The target is a polymerase nucleotidyl transferase domain-containing protein from the Microgenomates group.

Target sequence: MIVNPFEPELIDKMSQVLKKNDVVYAGIFGSYAKNMQKNESDIDLLIEFNPHKRKTLFDMEDIQYELQNIFNKKVDLVTKNSLNKYIKNEIENSVKVIYG

Starting nanobody, numbered sequentially along the chain: EVQLVESGGGLVQPGGSLRLSCAASGRTFSRLNMGWFRQAPGQEREFVALIAGGDDGTDYSDSAKGRFTISRDNAKNTVYLQMNSLKPEDTGVYFCAASQHGGEIKRYWGQGTQVTVSS

The predicted pose of the binder on its target:
Amino acid sequence: MIVNPFEPELIDKMSQVLKKNDVVYAGIFGSYAKNMQKNESDIDLLIEFNPHKRKTLFDMEDIQYELQNIFNKKVDLVTKNSLNKYIKNEIENSVKVIYG
Amino acid sequence: EVQLVESGGGLVQPGGSLRLSCAASGRTFSRLNMGWFRQAPGQEREFVALIAGGDDGTDYSDSAKGRFTISRDNAKNTVYLQMNSLKPEDTGVYFCAASQHGGEIKRYWGQGTQVTVSS
Repeated sequence: MIVNPFEPELIDKMSQVLKKNDVVYAGIFGSYAKNMQKNESDIDLLIEFNPHKRKTLFDMEDIQYELQNIFNKKVDLVTKNSLNKYIKNEIENSVKVIYG
Repeated sequence: EVQLVESGGGLVQPGGSLRLSCAASGRTFSRLNMGWFRQAPGQEREFVALIAGGDDGTDYSDSAKGRFTISRDNAKNTVYLQMNSLKPEDTGVYFCAASQHGGEIKRYWGQGTQVTVSS
């Protein structure tokens, strides 16, 4: 089943998880941002952590786990500093900002 | 599906060294993200060190950097934490952690090994 990640209740739940984990920017990109999602589509989330907080691979996994429970779908987290230059512009032009 | 058994803890004087071991059971050890956390009584479990699956990239907490070294022996399915220049504030129960890579996210924990740094 296709989920609507922009539903206000889901936005609130997602924002609570992200903010408690020191995320200062978040946006949805990919098929869900372009309204091209299919039943099997992953939710692609672009995030940025507070640069004054130490975050590790384990923190990314914890956030991803909580969000997947909220959406009952696979969520792919990408940080802004992990984007290569060839796709960065397209992602940033299509992203639907949640906050930040 | 993955079991972790820590060993190597004990009582040591300030300035001393200990080497912790975490033996992992199960398949795909080399793909696991492995790490160490520690917990003093009444406090939250805090990150110490990790070694990433695949490329063996490492990361350390500020308190561990320069004093602790994490390493991995894939032939023995074991991750190590070499702890040098130990301080009383390093006292706590050290837990091995592993994360499954390439599938559903799942975190595994060992039962912990006690490290006490005291004169």

All structures and binding changes here come from computer prediction, and none has been measured in the lab.

The first step examines S99T and I105L, both in the nanobody's CDR3. Predicted binding is essentially unaffected. Thr99 keeps the serine's hydrogen bond to target Glu61 and also packs against it. Ile105 rests on target Gln64, while leucine reaches Glu61 and Tyr65 as well. The extra contacts bring no clear benefit, so the starting design remains the parent sequence.

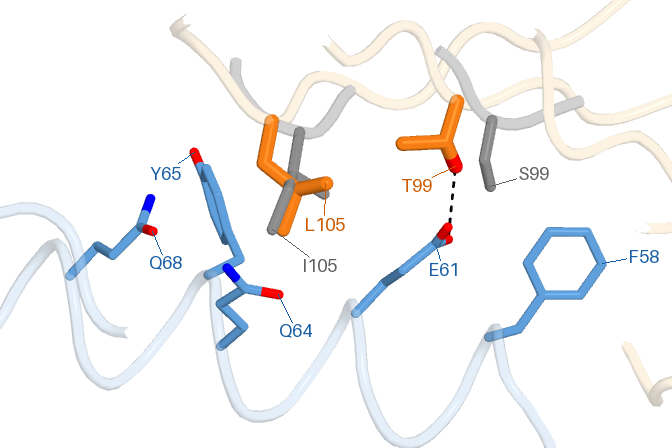
I105L and S99T near target Glu61, Gln64 and Tyr65, with old side chains in gray, new ones in orange and target residues in blue. Dashes in these pictures mark polar contacts in a single prediction; the text counts only contacts that most of the models share.

The variant with A52P in CDR2 and A97M in CDR3 shows a large loss of predicted affinity, and no reliable bound pose emerges. The two alanines only graze target Leu57 and Phe58, respectively. Methionine may be too long for the space beside Phe58, or proline may distort CDR2. Neither is kept.

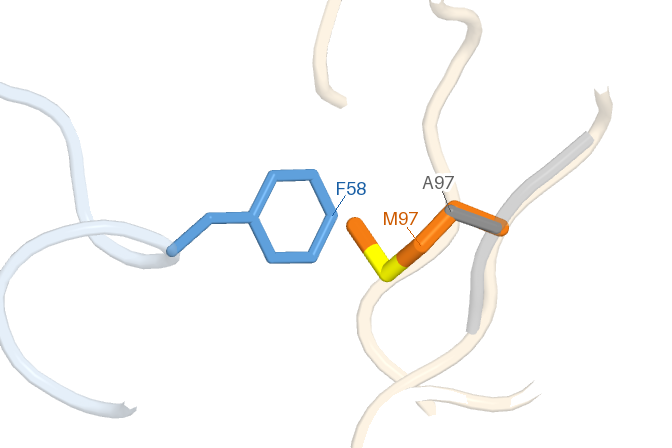
A97M beside target Phe58, with the variant laid onto the parent's pose.

If we introduce N33T in CDR1 and L50P in CDR2, we see much looser predicted binding, with no dependable placement on the target. In the parent sequence, Asn33 lies against target Leu57 and hydrogen bonds to Glu61, while Leu50 covers target Thr56 and Phe58. Threonine may fall short of Glu61, and proline could disrupt the strand that presents Leu50. Both mutations are dropped.

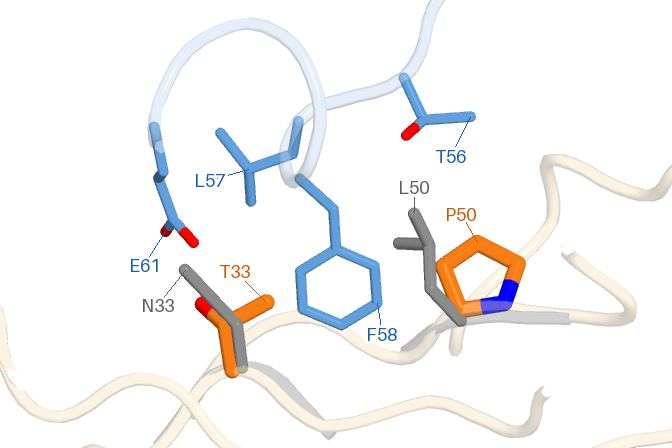
N33T and L50P superimposed on the parent's pose near target Thr56, Leu57, Phe58 and Glu61.

Next, S99T, G102D and E104P are examined together in CDR3. Predicted binding is greatly enhanced. Thr99 again adds packing to its hydrogen bond with target Glu61. Position 102 makes no stable contact before or after, and Pro104 only brushes target Gln68. However, the nanobody's unchanged His101 now packs against and hydrogen bonds to Glu61, and gains a backbone hydrogen bond with target Lys74. This suggests a better loop shape, though no single mutation can be credited. All three enter the parent sequence.

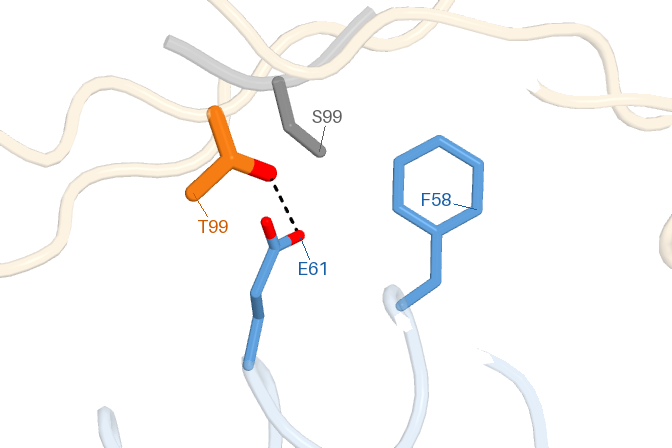
S99T beside target Phe58 and Glu61.

Combining T99Y with I105D gives a large predicted affinity loss and leaves the pose uncertain. In the parent sequence, Thr99 sits against target Glu61, and Ile105 lies on target Gln64 and Gln68, with a backbone hydrogen bond to the latter. Tyrosine may crowd the threonine's site, while aspartate puts negative charge near an acidic helix. The variant is discarded.

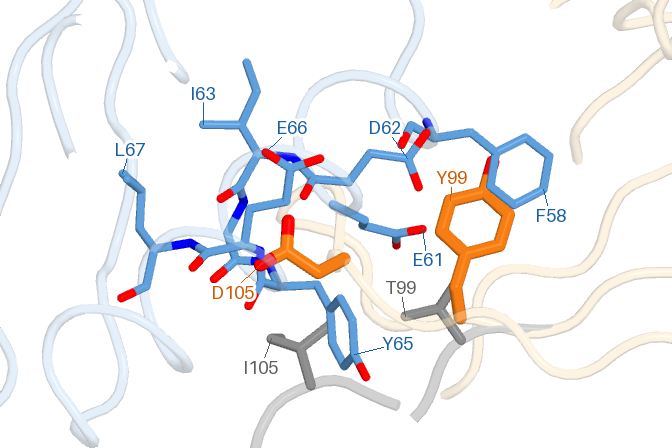
I105D and T99Y laid onto the parent's pose along target residues Glu61 to Leu67.

With A97S and R107K in CDR3, we can expect much looser binding. The nanobody's Arg107 forms salt bridges with target Glu61 and Asp62, packs on Phe58 and hydrogen bonds to its backbone. Lysine keeps the charge but makes only marginal contact with these residues, and Ser97 loses the alanine's faint contact with Phe58. Arginine's broad guanidinium group probably matters beyond its charge. The parent sequence stands.

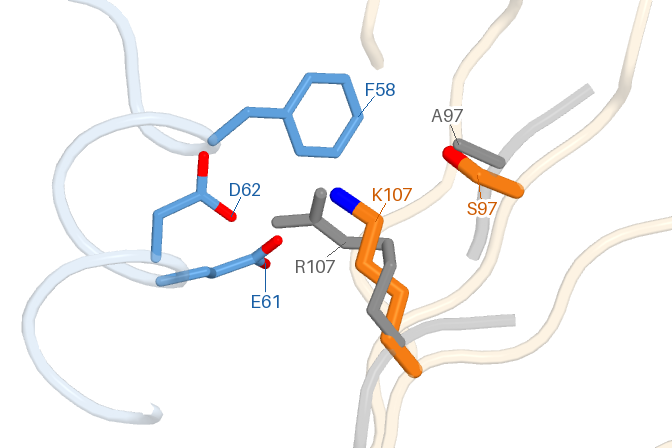
R107K and A97S near target Phe58, Glu61 and Asp62.

Here L50I and D59L are examined in CDR2. Predicted binding is sharply diminished, and the complex cannot be modelled with confidence. Leucine at 59 cannot reproduce the aspartate's salt bridge to target Arg54, and isoleucine at 50 may fit target Phe58 less well than leucine does. Either could be responsible, and neither is retained.

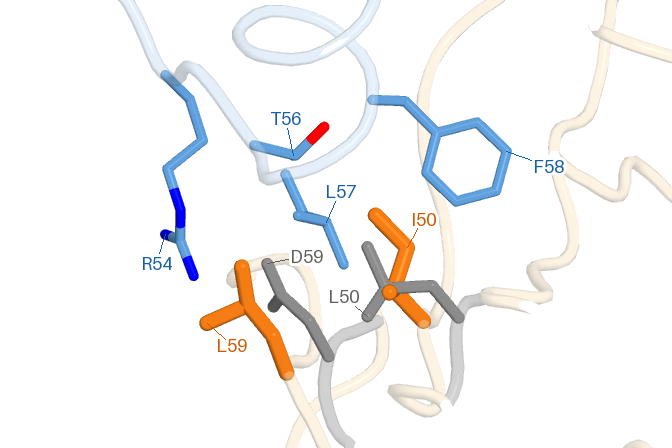
L50I and D59L near target Arg54, Thr56, Leu57 and Phe58.

The N33L and I105Y variant shows a loss of predicted affinity. Leu33 packs against target Leu57, Phe58 and Glu61 but gives up the asparagine's hydrogen bond. Tyr105 leaves target Gln64 and Gln68 to lie on Glu61 and Tyr65 and hydrogen bond to Asp62. Elsewhere in the nanobody, Ala97 gains packing on Phe58 as Phe47 loses it, and His101 loses its bond to target Lys74. The rearranged interface seems a poorer fit and is not adopted.

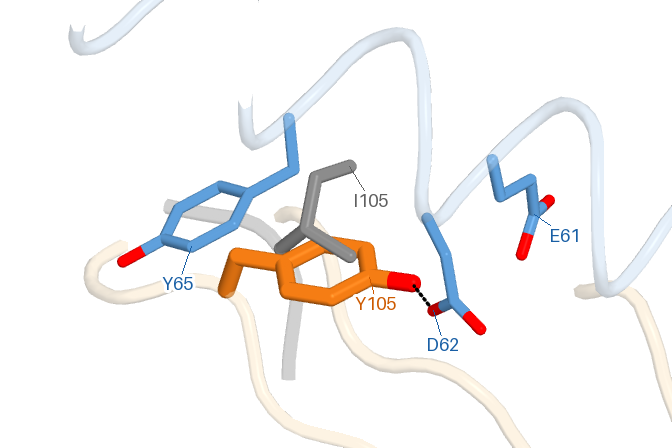
I105Y near target Glu61, Asp62 and Tyr65, with the old binder laid onto the new pose.

If we introduce Q100A and P104R, predicted binding holds about steady. Position 100 has no lasting target contact either way. Arg104 goes beyond the proline's light touch, packing on target Gln68 and Asn72 and hydrogen bonding to Asn72, but the nanobody's His101 loses its backbone bond with target Lys74. These changes may offset each other, and the parent sequence is unchanged.

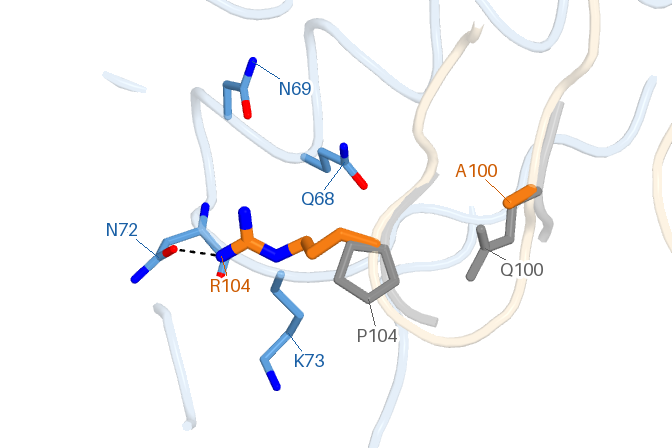
P104R and Q100A, shown with target Gln68, Asn69, Asn72 and Lys73.

This step examines D59S and T99S. Predicted binding is greatly diminished, with no trustworthy pose. Ser59 lacks the charge that pairs with target Arg54, and Ser99 lacks the methyl group that probably helps threonine pack on target Glu61. Their separate costs are unknown, and both are rejected.

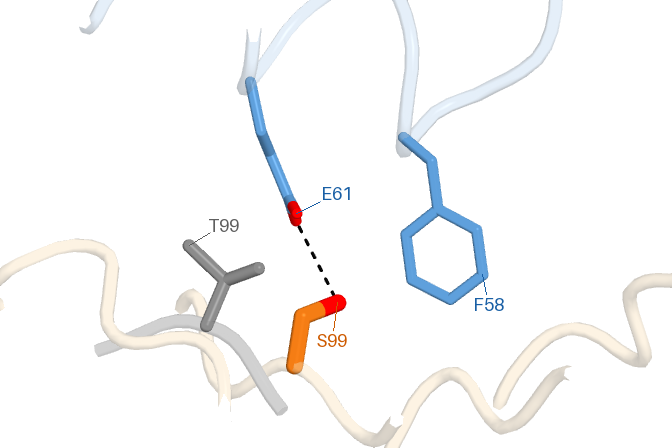
T99S beside target Phe58 and Glu61.

The variant carrying L50Y, T99A and I105V has a large predicted affinity loss and no convincing bound arrangement. Tyr50 may be too bulky against target Phe58, Ala99 has no hydroxyl for target Glu61, and Val105 offers less surface to target Gln64 and Gln68. None is carried forward.

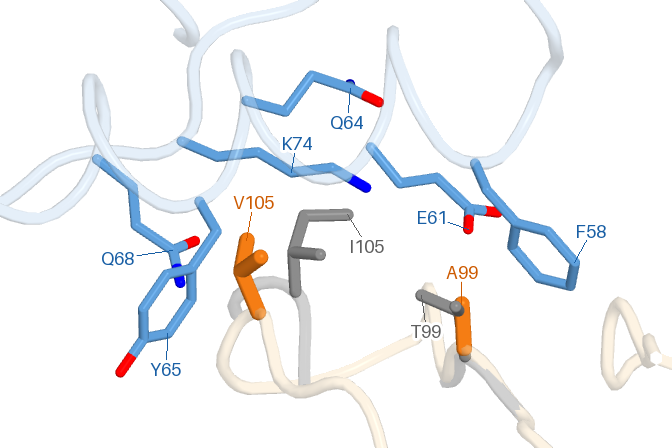
I105V and T99A laid onto the parent's pose near target Glu61, Gln64, Tyr65 and Gln68.

Introducing G35V in CDR1 and P104Q in CDR3 makes predicted binding much looser and the pose unreliable. Gly35 only skims target Phe58, as Pro104 does target Gln68. Since position 104 tolerated arginine, the likelier problem is a valine occupying room that Phe58 needs. The pair is set aside.

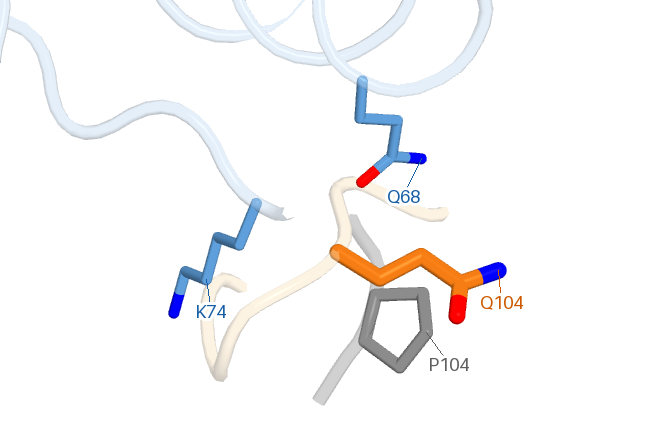
P104Q superimposed on the parent's pose near target Gln68 and Lys74.

Here P104T and R107D are examined. Predicted binding falls steeply, and no pose can be trusted. Pro104 has little direct contact to lose, whereas Asp107 puts a negative charge where arginine pairs with target Glu61 and Asp62. Repulsion is a plausible cause, and the parent sequence is retained.

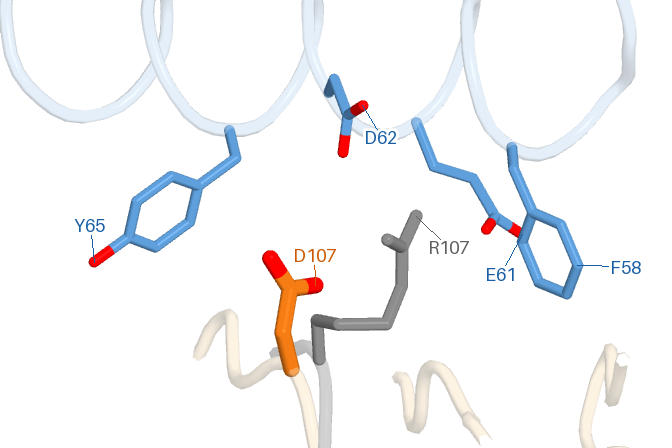
R107D laid onto the parent's pose near target Phe58, Glu61, Asp62 and Tyr65.

The Q100S and G103W variant shows a gain in predicted affinity. Position 100 still makes no persistent contact. Gly103 only grazes target Lys74, but tryptophan spreads across target Gln68, Asn72, Lys73 and Lys74, where the lysines' long carbon chains suit an aromatic ring. The nanobody's Ile105 also gains packing on target Glu61, while His101 loses its backbone bond to Lys74. The added tryptophan surface is the likely benefit, although it is not tested alone. Both mutations join the parent sequence.

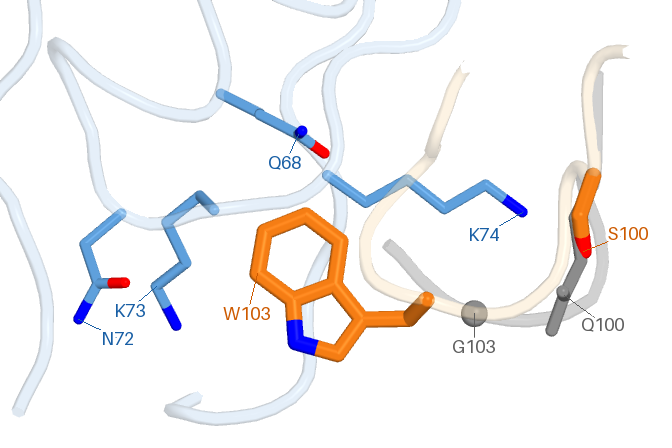
G103W and Q100S, shown with target Gln68, Asn72, Lys73 and Lys74.

If we introduce I105T and R107A, we see far looser predicted binding and no well-defined complex. Ile105 now lies along target Glu61, Gln64, Tyr65 and Gln68, and threonine is smaller and more polar. Alanine cannot supply Arg107's salt bridges to target Glu61 and Asp62 or its side-chain contacts with Phe58. Both changes probably weaken the hold on the helix, and neither is kept.

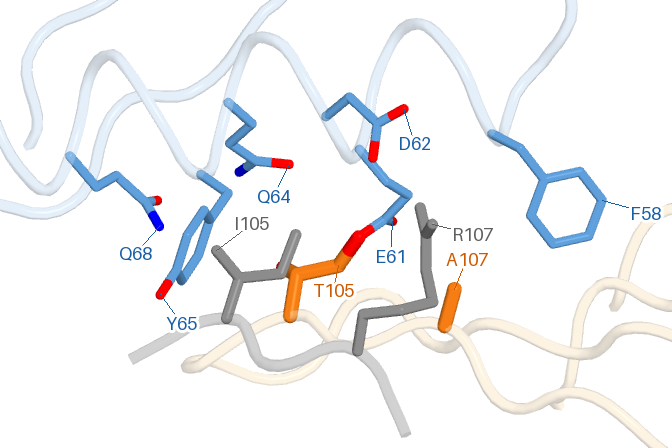
I105T and R107A near target Phe58, Glu61, Asp62, Gln64, Tyr65 and Gln68.

This step examines G53A in CDR2 with I105L. Predicted binding is enhanced. Position 53 has no regular target contact as either residue. Leu105 keeps the packing on target Gln64 and Tyr65 and the backbone hydrogen bond with Gln68, but no longer packs on Glu61 or Gln68. The contacts do not explain the gain, and I105L brought no net change alongside S99T earlier. Alanine may stiffen CDR2, or leucine may suit the altered CDR3. Both pass into the parent sequence.

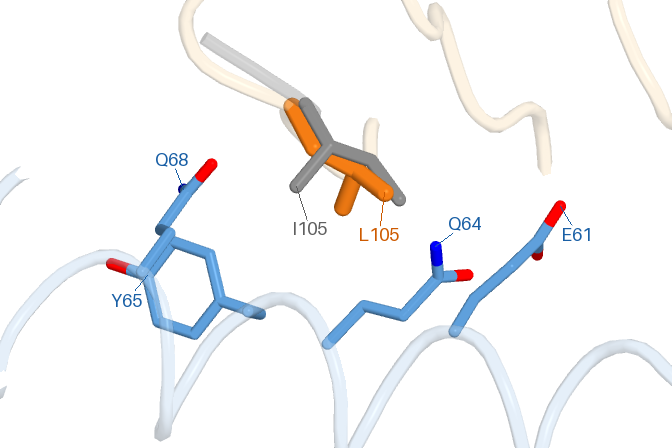
I105L beside target Glu61, Gln64, Tyr65 and Gln68.

Pairing G35M with L105T gives a large loss of predicted affinity, without a credible pose. Methionine adds bulk where Gly35 lies close to target Phe58, and threonine reduces the hydrophobic surface that Leu105 offers target Gln64 and Tyr65. Either may be to blame, and the variant is dropped.

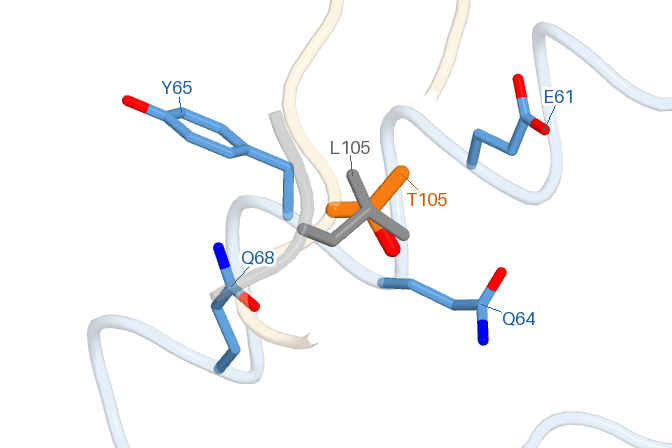
L105T laid onto the parent's pose near target Glu61, Gln64, Tyr65 and Gln68.

With T99S, P104D and L105I, we can expect much looser binding. Ser99 keeps the hydrogen bond to target Glu61 but loses the packing, and Asp104 has no stable contact. Ile105 lies on target Glu61 and Gln64, giving up Tyr65 and the backbone bond with Gln68. The nanobody's His101 also disengages from Glu61, and Trp103 from target Asn72, suggesting that CDR3 has shifted. The parent sequence stays in place.

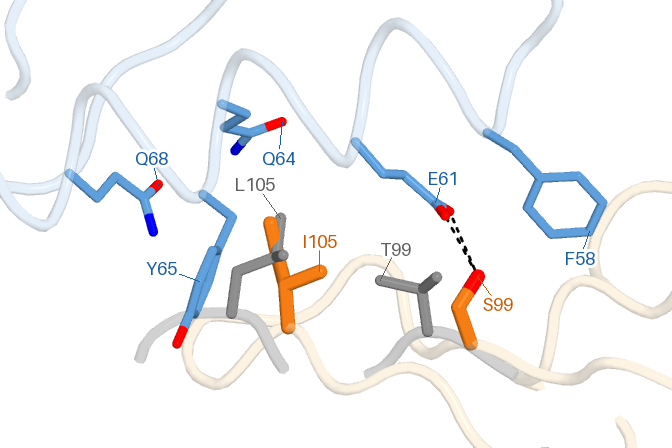
L105I and T99S near target Phe58, Glu61, Gln64, Tyr65 and Gln68.

Here M34L in CDR1 and P104L are examined. Predicted binding is greatly diminished. Position 34 only brushes target Phe58 before and after, and Leu104 lightly touches target Tyr65 as well as Gln68. The nanobody's Trp103 gains a backbone hydrogen bond with Gln68 and Leu105 gains packing on target Glu61, but His101 loses its hold on Glu61 and Leu50 leaves target Leu57. The cost appears to be indirect, and neither mutation is adopted.

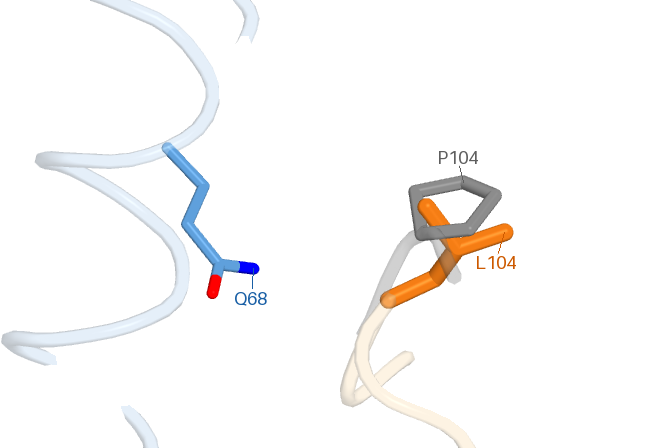
P104L beside target Gln68.

The best design overall carries G53A, S99T, Q100S, G102D, G103W, E104P and I105L. It has a confidently modelled interface and is predicted to bind far better than the starting nanobody.

Final sequence: EVQLVESGGGLVQPGGSLRLSCAASGRTFSRLNMGWFRQAPGQEREFVALIAAGDDGTDYSDSAKGRFTISRDNAKNTVYLQMNSLKPEDTGVYFCAATSHDWPLKRYWGQGTQVTVSS

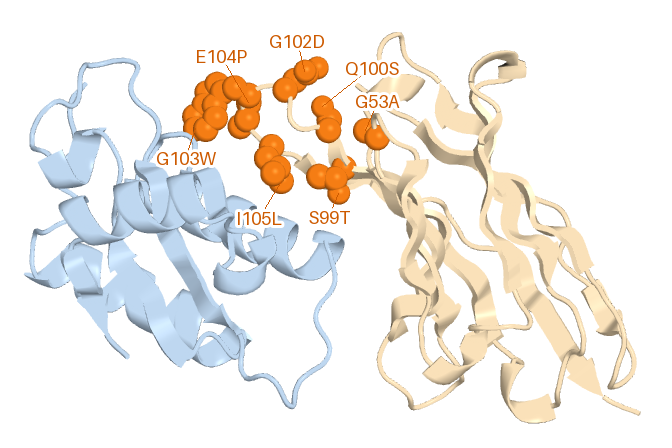
The final complex, with the target in pale blue, the nanobody in pale orange and side chains that differ from the start as orange spheres.

The predictions favor a binder that surrounds target Leu57 and Phe58 with hydrophobic side chains, here framework Phe37 and Phe47 and CDR2 Leu50, while positions 35 and 97 stay small. Target Glu61 is best served by hydrogen-bonding partners, supplied by the nanobody's Asn33, Thr99 and His101. Arginine is favored at 107, where it bridges target Glu61 and Asp62 and also holds Phe58. Aspartate is favored at 59, pairing with target Arg54 beside a backbone hydrogen bond from binder Tyr60, although binder Lys65 brings a like charge close by.

Farther along the target, the predictions favor leucine at 105 against Gln64 and Tyr65, and tryptophan at 103 across Gln68, Asn72, Lys73 and Lys74. Proline at 104 accompanies the best designs, though arginine is tolerated in one variant. Because mutations were always combined, these preferences are inferences. The predictions argue against adding bulk around target Phe58, placing acidic residues opposite the acidic helix, removing either end's salt bridges at binder positions 59 and 107, and making CDR3 changes that pull His101 away from target Glu61.